Q: The target is a fimbrial protein from Gammaproteobacteria: SLTSPVGFSIRLTECSTAVSDQVKVAFYGVTDGKDPQVFKAGEGVNAASGIGLALFNELGQIIEPNTHSGFLSRLHEGDNTLRFHARYRATSREVTGGNANAFTWFALTYQ

The starting nanobody, numbered sequentially, is: AVQLQASGGGFVQPGGSLRLSCAASGFTVSSYAMGWFRQAPGKEREFVSSIRRNTDITNYADSVKGRFTISRDNSKNTVYLQMNSLRAEDTATYYCAKNPTRHTSIGEIYWGQGTQVTVSS

Here is the predicted structure of the unmutated complex.
């Protein structure tokens, strides 16, 4: 890998377990051309090449882009926090410098 | 109330073109990342294209790159998807999407209603 993991979270407020007690997260976006398990990193003219952004759930399992993985989180009444981390990952033997910005979307499915 | 109205779907032969429109109300399209997703019967919804707020940076899934173009007309508060060189595998319901987060790279999708695109000979 090229960088240390960076944590991030999604906060769910005012949850009611009488309505739903589990949630799944899917992340969507453009994948790397050589590694479909990571999101494309780098935008525009000065984009880095040969790296992608991998997302991981709290258990350290990779979250595949554009799919509903089996990652299922149990909810408590009130506020819940879903925790993830991101890590840049080489996708080519040749990596060039540049911006490594990545853009992803997420969808929640309550069960 | 936020609404996204996708239209412009239809039947087209392989190699043909369609232009999808997504008319937005309740917010200004230039202030958010906007995108298109699609879902074929029996498959999960997949990312097609996006356009970033303010910079108009665009992204495409590999399967449509070079054939599809996303654009935005701020005066009509509308996002478009120009689909050229259509193939049978492009058959799907196409959904317009909004990222409700104005200033981050990660946001929860707000979905519009879909429009059906069918590509068959």
């Amino acid at each position: 890998s090229l960088t240390s993991p960076v944590g991030f979270s999604i906060r769910l407020t005012e949850c009611s377990t009488a309505v739903s007690d589990q949630v799944k997260v899917a992340f969507y976006g453009v994948t790397d051309g050589k590694d479909p398990q990571v999101f494309k990193a780098g935008e525009g003219v000065n984009a880095a090449s040969g790296i992608g952004l991998a997302l991981f759930n709290e258990l350290g399992q990779i979250i595949e882009p554009n799919t509903h993985s089996g990652f299922l989180s149990r909810l408590h009444e009130g506020d819940n926090t879903l925790r993830f981390h991101a890590r840049y990952r080489a996708t080519s033997r040749e990596v060039t410098g540049g911006n490594a910005n990545a853009f992803t979307w997420f969808a929640l499915t309550y069960q | 109330a936020v609404q996204l109205q996708a239209s412009g779907g239809g039947f087209v032969q392989p190699g043909g073109s369609l232009r999808l429109s997504c008319a937005a109300s309740g917010f200004t399209v230039s202030s958010y990342a906007m995108g298109w997703f699609r879902q074929a019967p029996g498959k999960e919804r997949e990312f097609v294209s996006s356009i970033r707020r303010n910079t108009d940076i665009t992204n495409y899934a590999d399967s449509v790159k070079g054939r599809f173009t996303i654009s935005r007309d701020n005066s009509k508060n509308t996002v478009y998807l120009q689909m050229n060189s259509l193939r049978a595998e492009d058959t799907a319901t196409y959904y317009c999407a909004k990222n409700p987060t104005r200033h981050t790279s990660i946001g929860e999708i707000y979905w519009g209603q879909g429009t059906q695109v069918t590509v068959s000979s």

A: All structures and binding outcomes here are predictions from modelled complexes, with nothing measured.

Q: Would the nanobody with A33L and R52Y bind less well than the starting design?

A: No, it is predicted to bind about as well, so the start remains the parent, the design that receives the next edits. In CDR1, Leu33 covers target Phe103 and Trp105 as alanine does. In CDR2, Tyr52 still meets Phe103 but loses arginine's salt bridge to target Glu43. New hydrogen bonds, including those from binder Asn59 to target Lys40 and Glu43, may compensate.

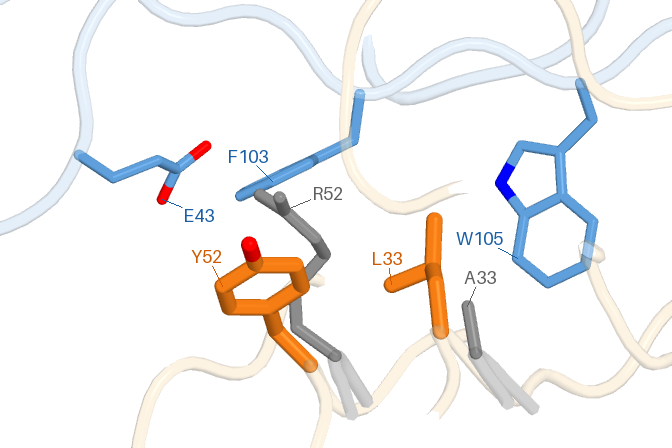
A33L and R52Y, with old side chains gray, new ones orange, and target Glu43, Phe103 and Trp105 blue. The close-ups each come from a single predicted structure, whose polar contacts are dashed; the description keeps to bonds found in a majority of the models.

Q: With I106Y in CDR3, would the complex be more or less stable?

A: About equally stable in the model, and the parent stays. Like isoleucine, tyrosine lies against target Phe8, Thr104 and Phe106. It adds a hydrogen bond to the backbone of target Ser9, without evident benefit.

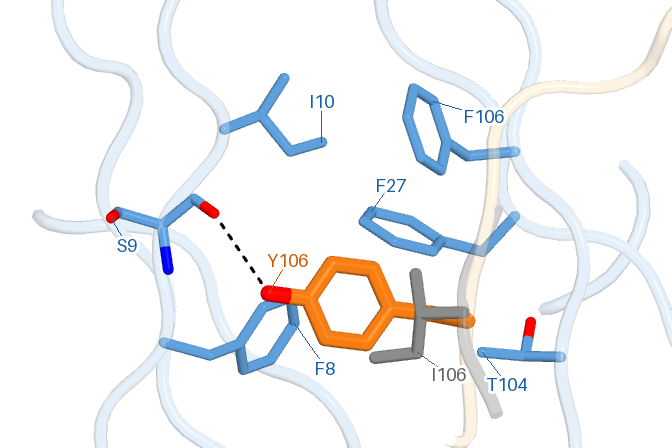
I106Y among target Phe8, Ser9, Thr104 and Phe106.

Q: Compared with the parent, do S50D and I106S improve binding?

A: Yes, predicted binding improves, and this becomes the parent. In CDR2, Asp50 keeps serine's contact with target Trp105 and adds a hydrogen bond, for which a carboxylate and an indole NH are well matched. Binder Phe47 and Ala97 also reach that ring, while Ala33 leaves it. Ser106 gives up most of isoleucine's packing. Asp50 is the likelier contributor, but this round cannot separate the two.

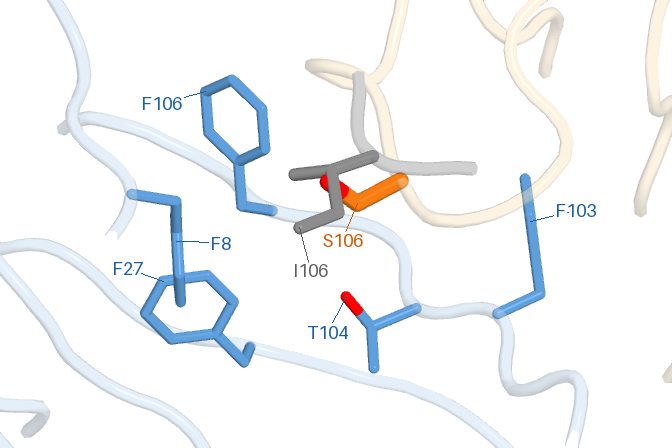
I106S near target Phe8, Phe103, Thr104 and Phe106.

Q: Would the T55S variant bind less well than this new parent?

A: No, about as well by prediction, and the edit is left behind. Neither side chain at this CDR2 position makes lasting contact with the target, so the missing methyl group probably matters little.

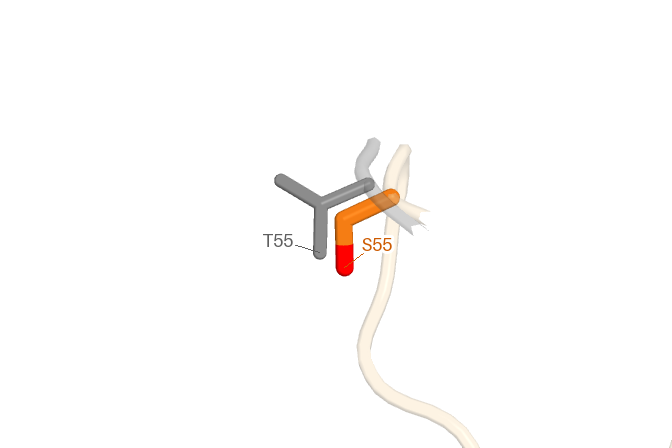
T55S, with no target residue close enough to draw.

Q: Would R52Q with T104G make the complex more or less stable?

A: Less stable, as modelled, so neither is kept. Arg52 rests against target Glu43 and Phe103 and pairs with the glutamate's charge, whereas neutral Gln52 only grazes both. Binder position 104, in CDR3, has no steady contact either way. The lost salt bridge is a plausible cause, though glycine could also loosen the loop.

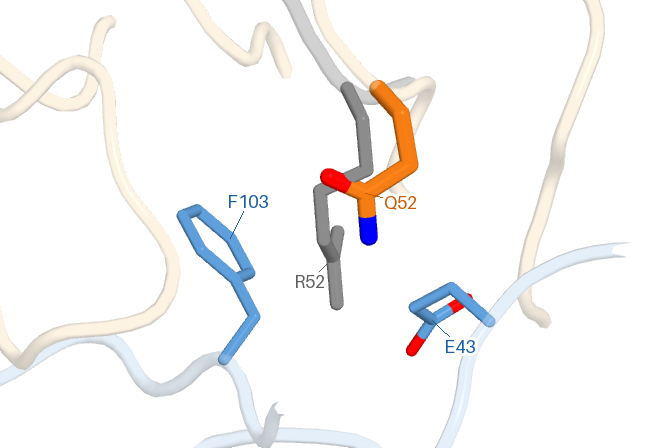
R52Q beside target Glu43 and Phe103.

Q: Does E108M improve on the parent's binding?

A: No, predicted binding declines, and the parent stands. Both glutamate and methionine at this CDR3 position lie against target Phe106 and Leu108, so the contacts do not explain the decline.

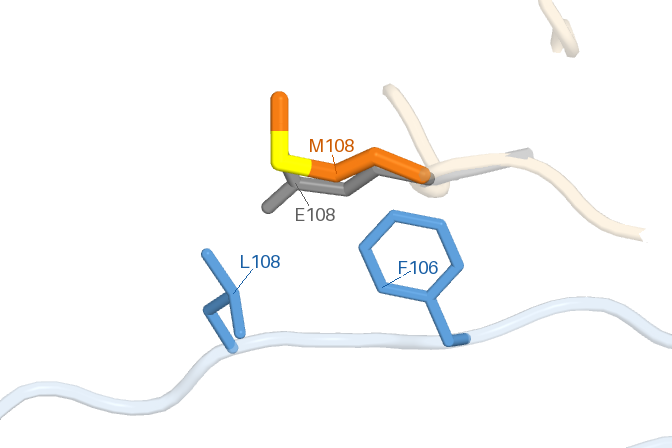
E108M beside target Phe106 and Leu108.

Q: Would the I109W variant bind less well?

A: Yes, far less well by prediction, and it is dropped. In CDR3, Ile109 fits against target Trp105 and Phe106 and shares a backbone hydrogen bond with the latter. Tryptophan retains only the Phe106 packing, and neighbouring binder Glu108 loses its contacts too. The large ring probably pushes this stretch out of line with the target strand.

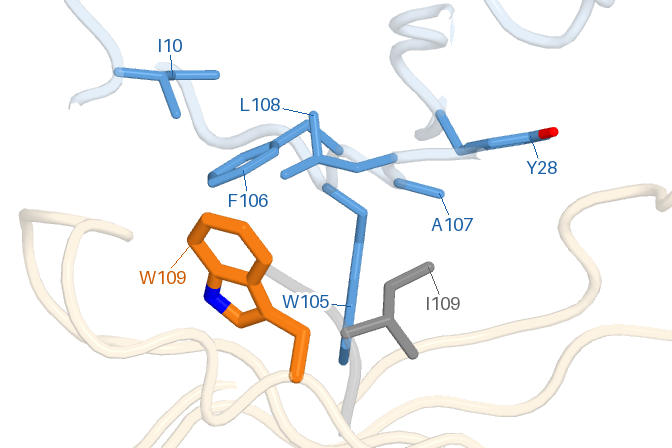
I109W among target Tyr28, Trp105, Phe106 and Leu108.

Q: If D50M goes into the binder, is the complex more or less stable?

A: Far less stable in the model, so Asp50 stays. Methionine touches target Trp105 but loses the hydrogen bond. Binder Ala33, Phe47 and Ile57 also lose contact with target Phe103, Trp105 and Glu43, respectively, suggesting that the longer side chain disturbs the surrounding fit.

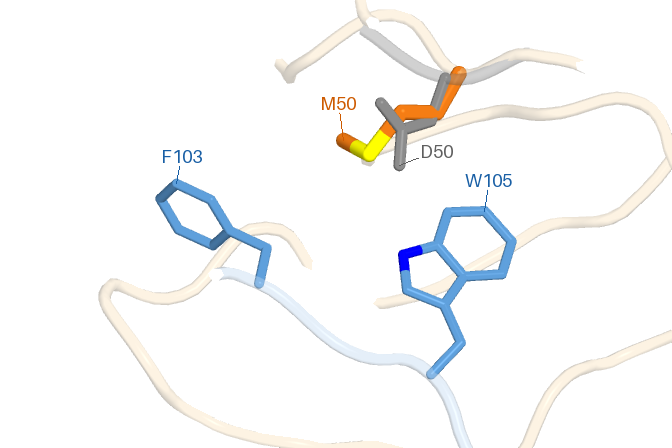
D50M beside target Phe103 and Trp105.

Q: Is binding improved in the E108L version?

A: No, it is predicted to decline, and the edit is set aside. Leucine keeps glutamate's contact with target Leu108 but loses target Phe106. Binder Ile109 gains contact with target Ala107 while losing its backbone hydrogen bond to Phe106, so poorer strand pairing may contribute here.

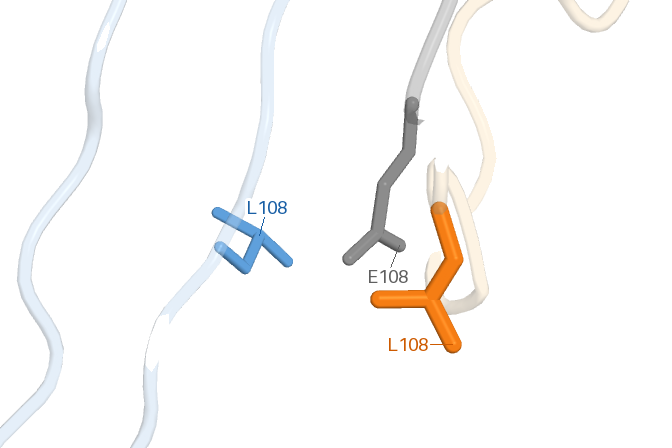
E108L near target Leu108, with the old binder laid onto the new pose.

Q: Would a variant with R52K and I109L bind less well than the parent?

A: Yes, predicted binding is far weaker, and both are discarded. Lys52 keeps the positive charge but loses the salt bridge, only brushing target Glu43 and Phe103. Leu109 preserves isoleucine's contacts and backbone bond and adds target Ala107. The contacts point toward lysine's shorter reach, but leucine's different branching could matter too.

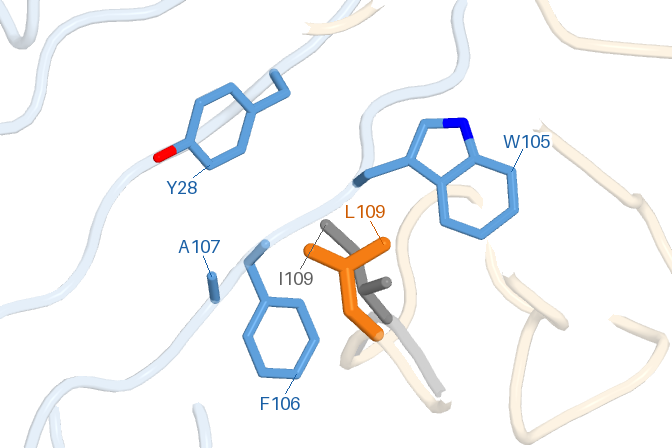
I109L among target Tyr28, Trp105, Phe106 and Ala107.

Q: Would S105T leave the complex more or less stable?

A: About equally stable by prediction, with no change of parent. In CDR3, Ser105 shares a backbone hydrogen bond with target Thr104, whereas threonine merely skims target Thr13. A hydrogen bond from framework Glu44 to the backbone of target His68 may offset the loss.

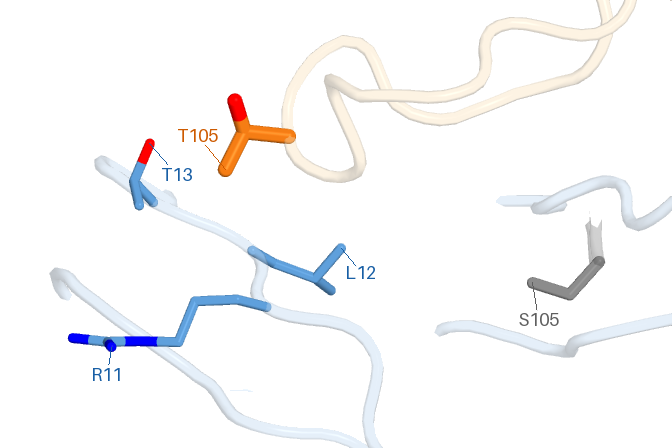
S105T near target Arg11, Leu12 and Thr13, with the old binder laid onto the new pose.

Q: Does K98I improve binding?

A: No, computed binding is on a par, and Lys98 stays. Either side chain at this CDR3 position has only glancing contact with target Trp105, so the charge seems to contribute little.

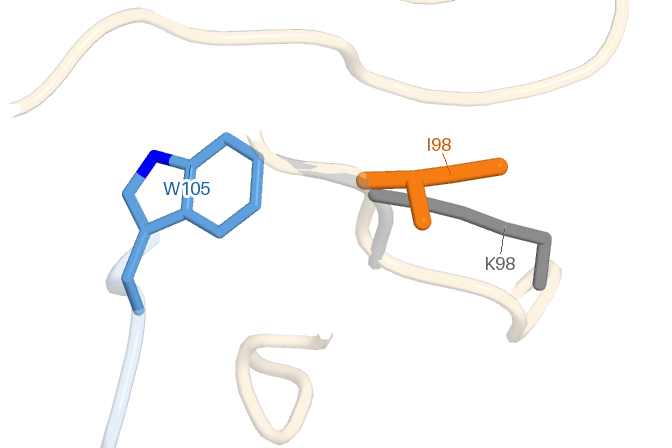
K98I near target Trp105.

Q: Would the D50F variant bind less well?

A: Yes, far less well in the model, and it is dropped. Phenylalanine meets target Phe103 and Trp105 but cannot make aspartate's hydrogen bond. As with methionine, binder Phe47 parts from Trp105 and binder Ile57 from target Glu43. Despite its aromatic surroundings, this spot appears to suit a small polar residue.

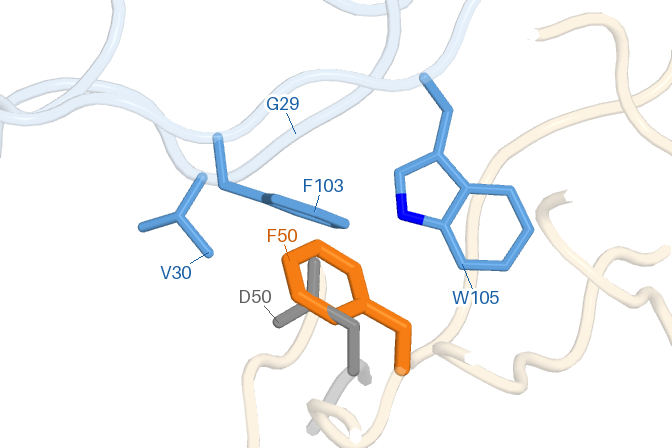
D50F among target Gly29, Val30, Phe103 and Trp105.

Q: With I57N and E108Y together, is the complex more or less stable?

A: It is expected to be less stable, so the parent stands. In CDR2, Asn57 trades packing against target Glu43 and Gly44 for a hydrogen bond to Glu43. Tyr108 retains target Leu108 but loses target Phe106. The result fits the other replacements of binder Glu108, though either edit could be responsible.

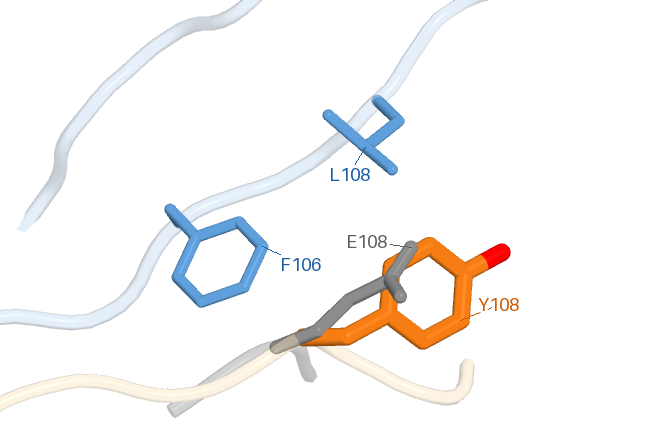
E108Y beside target Phe106 and Leu108.

Q: Compared with the parent, does S105Y improve binding?

A: No, predicted binding is similar, and serine stays. Tyrosine loses the backbone bond to target Thr104 and finds no steady partner. As with threonine, the position seems tolerant, although the contacts do not show why.

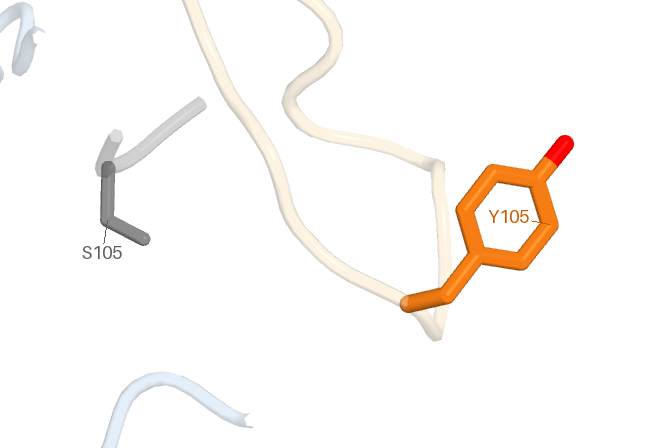
S105Y, with the old binder laid onto the new pose and no target residue close enough to draw.

Q: Would the N99R variant bind less well?

A: Yes, less well by prediction, so it is not kept. Both side chains at this CDR3 position contact target Phe103 and Trp105. With arginine, binder Asp50 gains contact with Phe103 while binder Glu108 loses target Phe106, so the extra bulk may shift the fit.

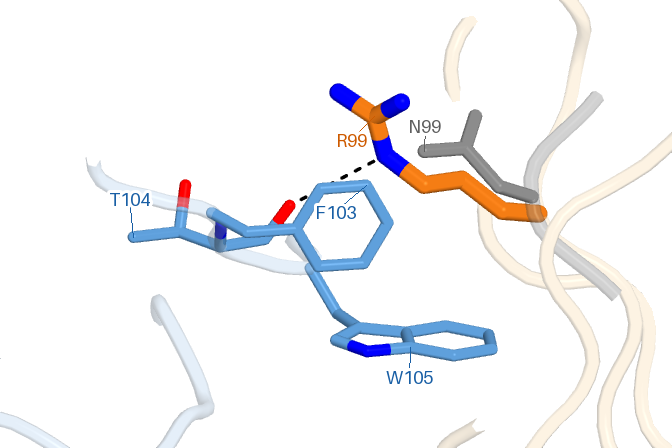
N99R beside target Phe103, Thr104 and Trp105.

Q: Would R52T make the complex more or less stable?

A: Less stable in the model, so Arg52 stays. Threonine loses the salt bridge to target Glu43 and the packing against target Phe103, and binder Phe47 leaves target Trp105. Coming alone, this edit supports the inference that arginine's reach and charge are useful here.

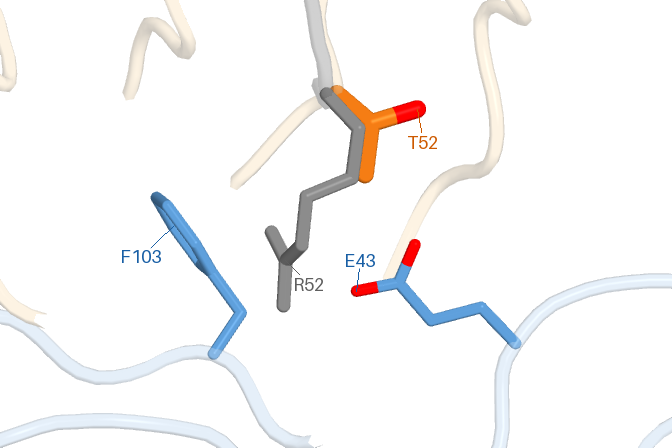
R52T near target Glu43 and Phe103.

Q: Does the P100S version have improved binding?

A: Yes, predicted binding improves, and it becomes the parent. Neither residue at this CDR3 position has a steady target contact. Binder Asn99 gains a hydrogen bond to the backbone of target Thr104, while binder Phe47 loses target Trp105. Removing proline's constraint may let the loop settle, but the contacts leave the cause uncertain.

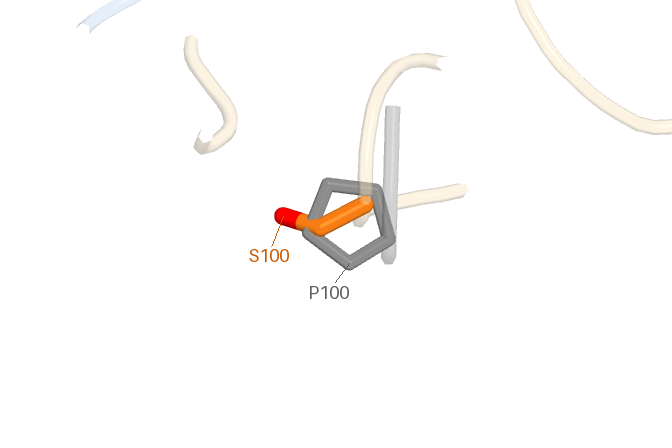
P100S, with no target residue close enough to draw.

Q: Would S106R bind less well than that parent?

A: No, it is predicted to bind better and is carried forward. Serine touches and hydrogen-bonds to target Thr104, whereas arginine lies against target Phe8 and Phe106, whose rings may suit its long chain and flat, charged tip. Binder Ala33 and Phe47 regain target Trp105, although Ala97 loses it and Asn99 gives up its new hydrogen bond.

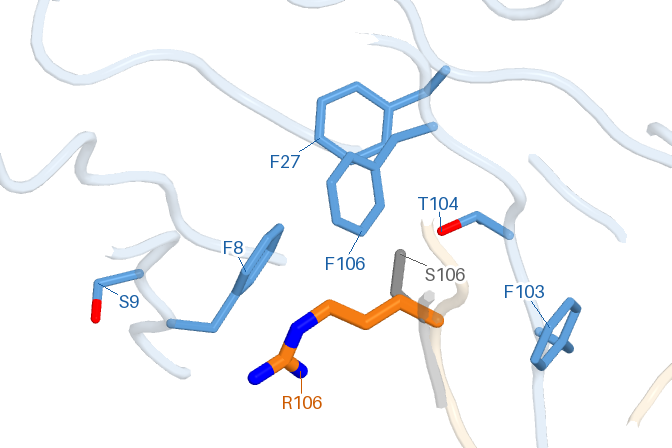
S106R among target Phe8, Thr104 and Phe106.

Q: Which design ranks highest overall?

A: The one carrying S50D, P100S and arginine in place of Ile106, which is predicted to bind far better than the start, with a confidently modelled interface: AVQLQASGGGFVQPGGSLRLSCAASGFTVSSYAMGWFRQAPGKEREFVSDIRRNTDITNYADSVKGRFTISRDNSKNTVYLQMNSLRAEDTATYYCAKNSTRHTSRGEIYWGQGTQVTVSS

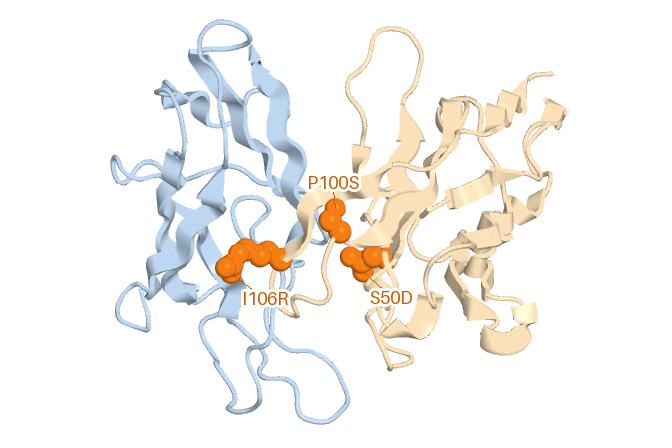
The whole final complex, with the target pale blue, the binder pale orange and side chains that differ from the start as orange spheres.

Q: What does this target want from a binder?

A: The predictions favour a CDR3 that pairs with the target strand at Thr104 and Phe106, through the backbones of binder Ser105, Gly107 and Ile109. Along that stretch they favour arginine over serine at 106, glutamate at 108 and isoleucine at 109. Target Trp105 is surrounded by binder Ala33, Phe37, Phe47, Asn99 and Ile109, with a short hydrogen-bond acceptor, Asp50, preferred beside it. Binder Arg52 pairs with target Glu43 and covers target Phe103.

They disfavour large hydrophobic residues at binder position 50, hydrophobic replacements at 108, tryptophan at 109, arginine at 99 and probably shorter side chains at 52. Positions 55, 98 and 105 tolerate the edits tried, while serine is preferred to proline at 100, even without a steady contact of its own.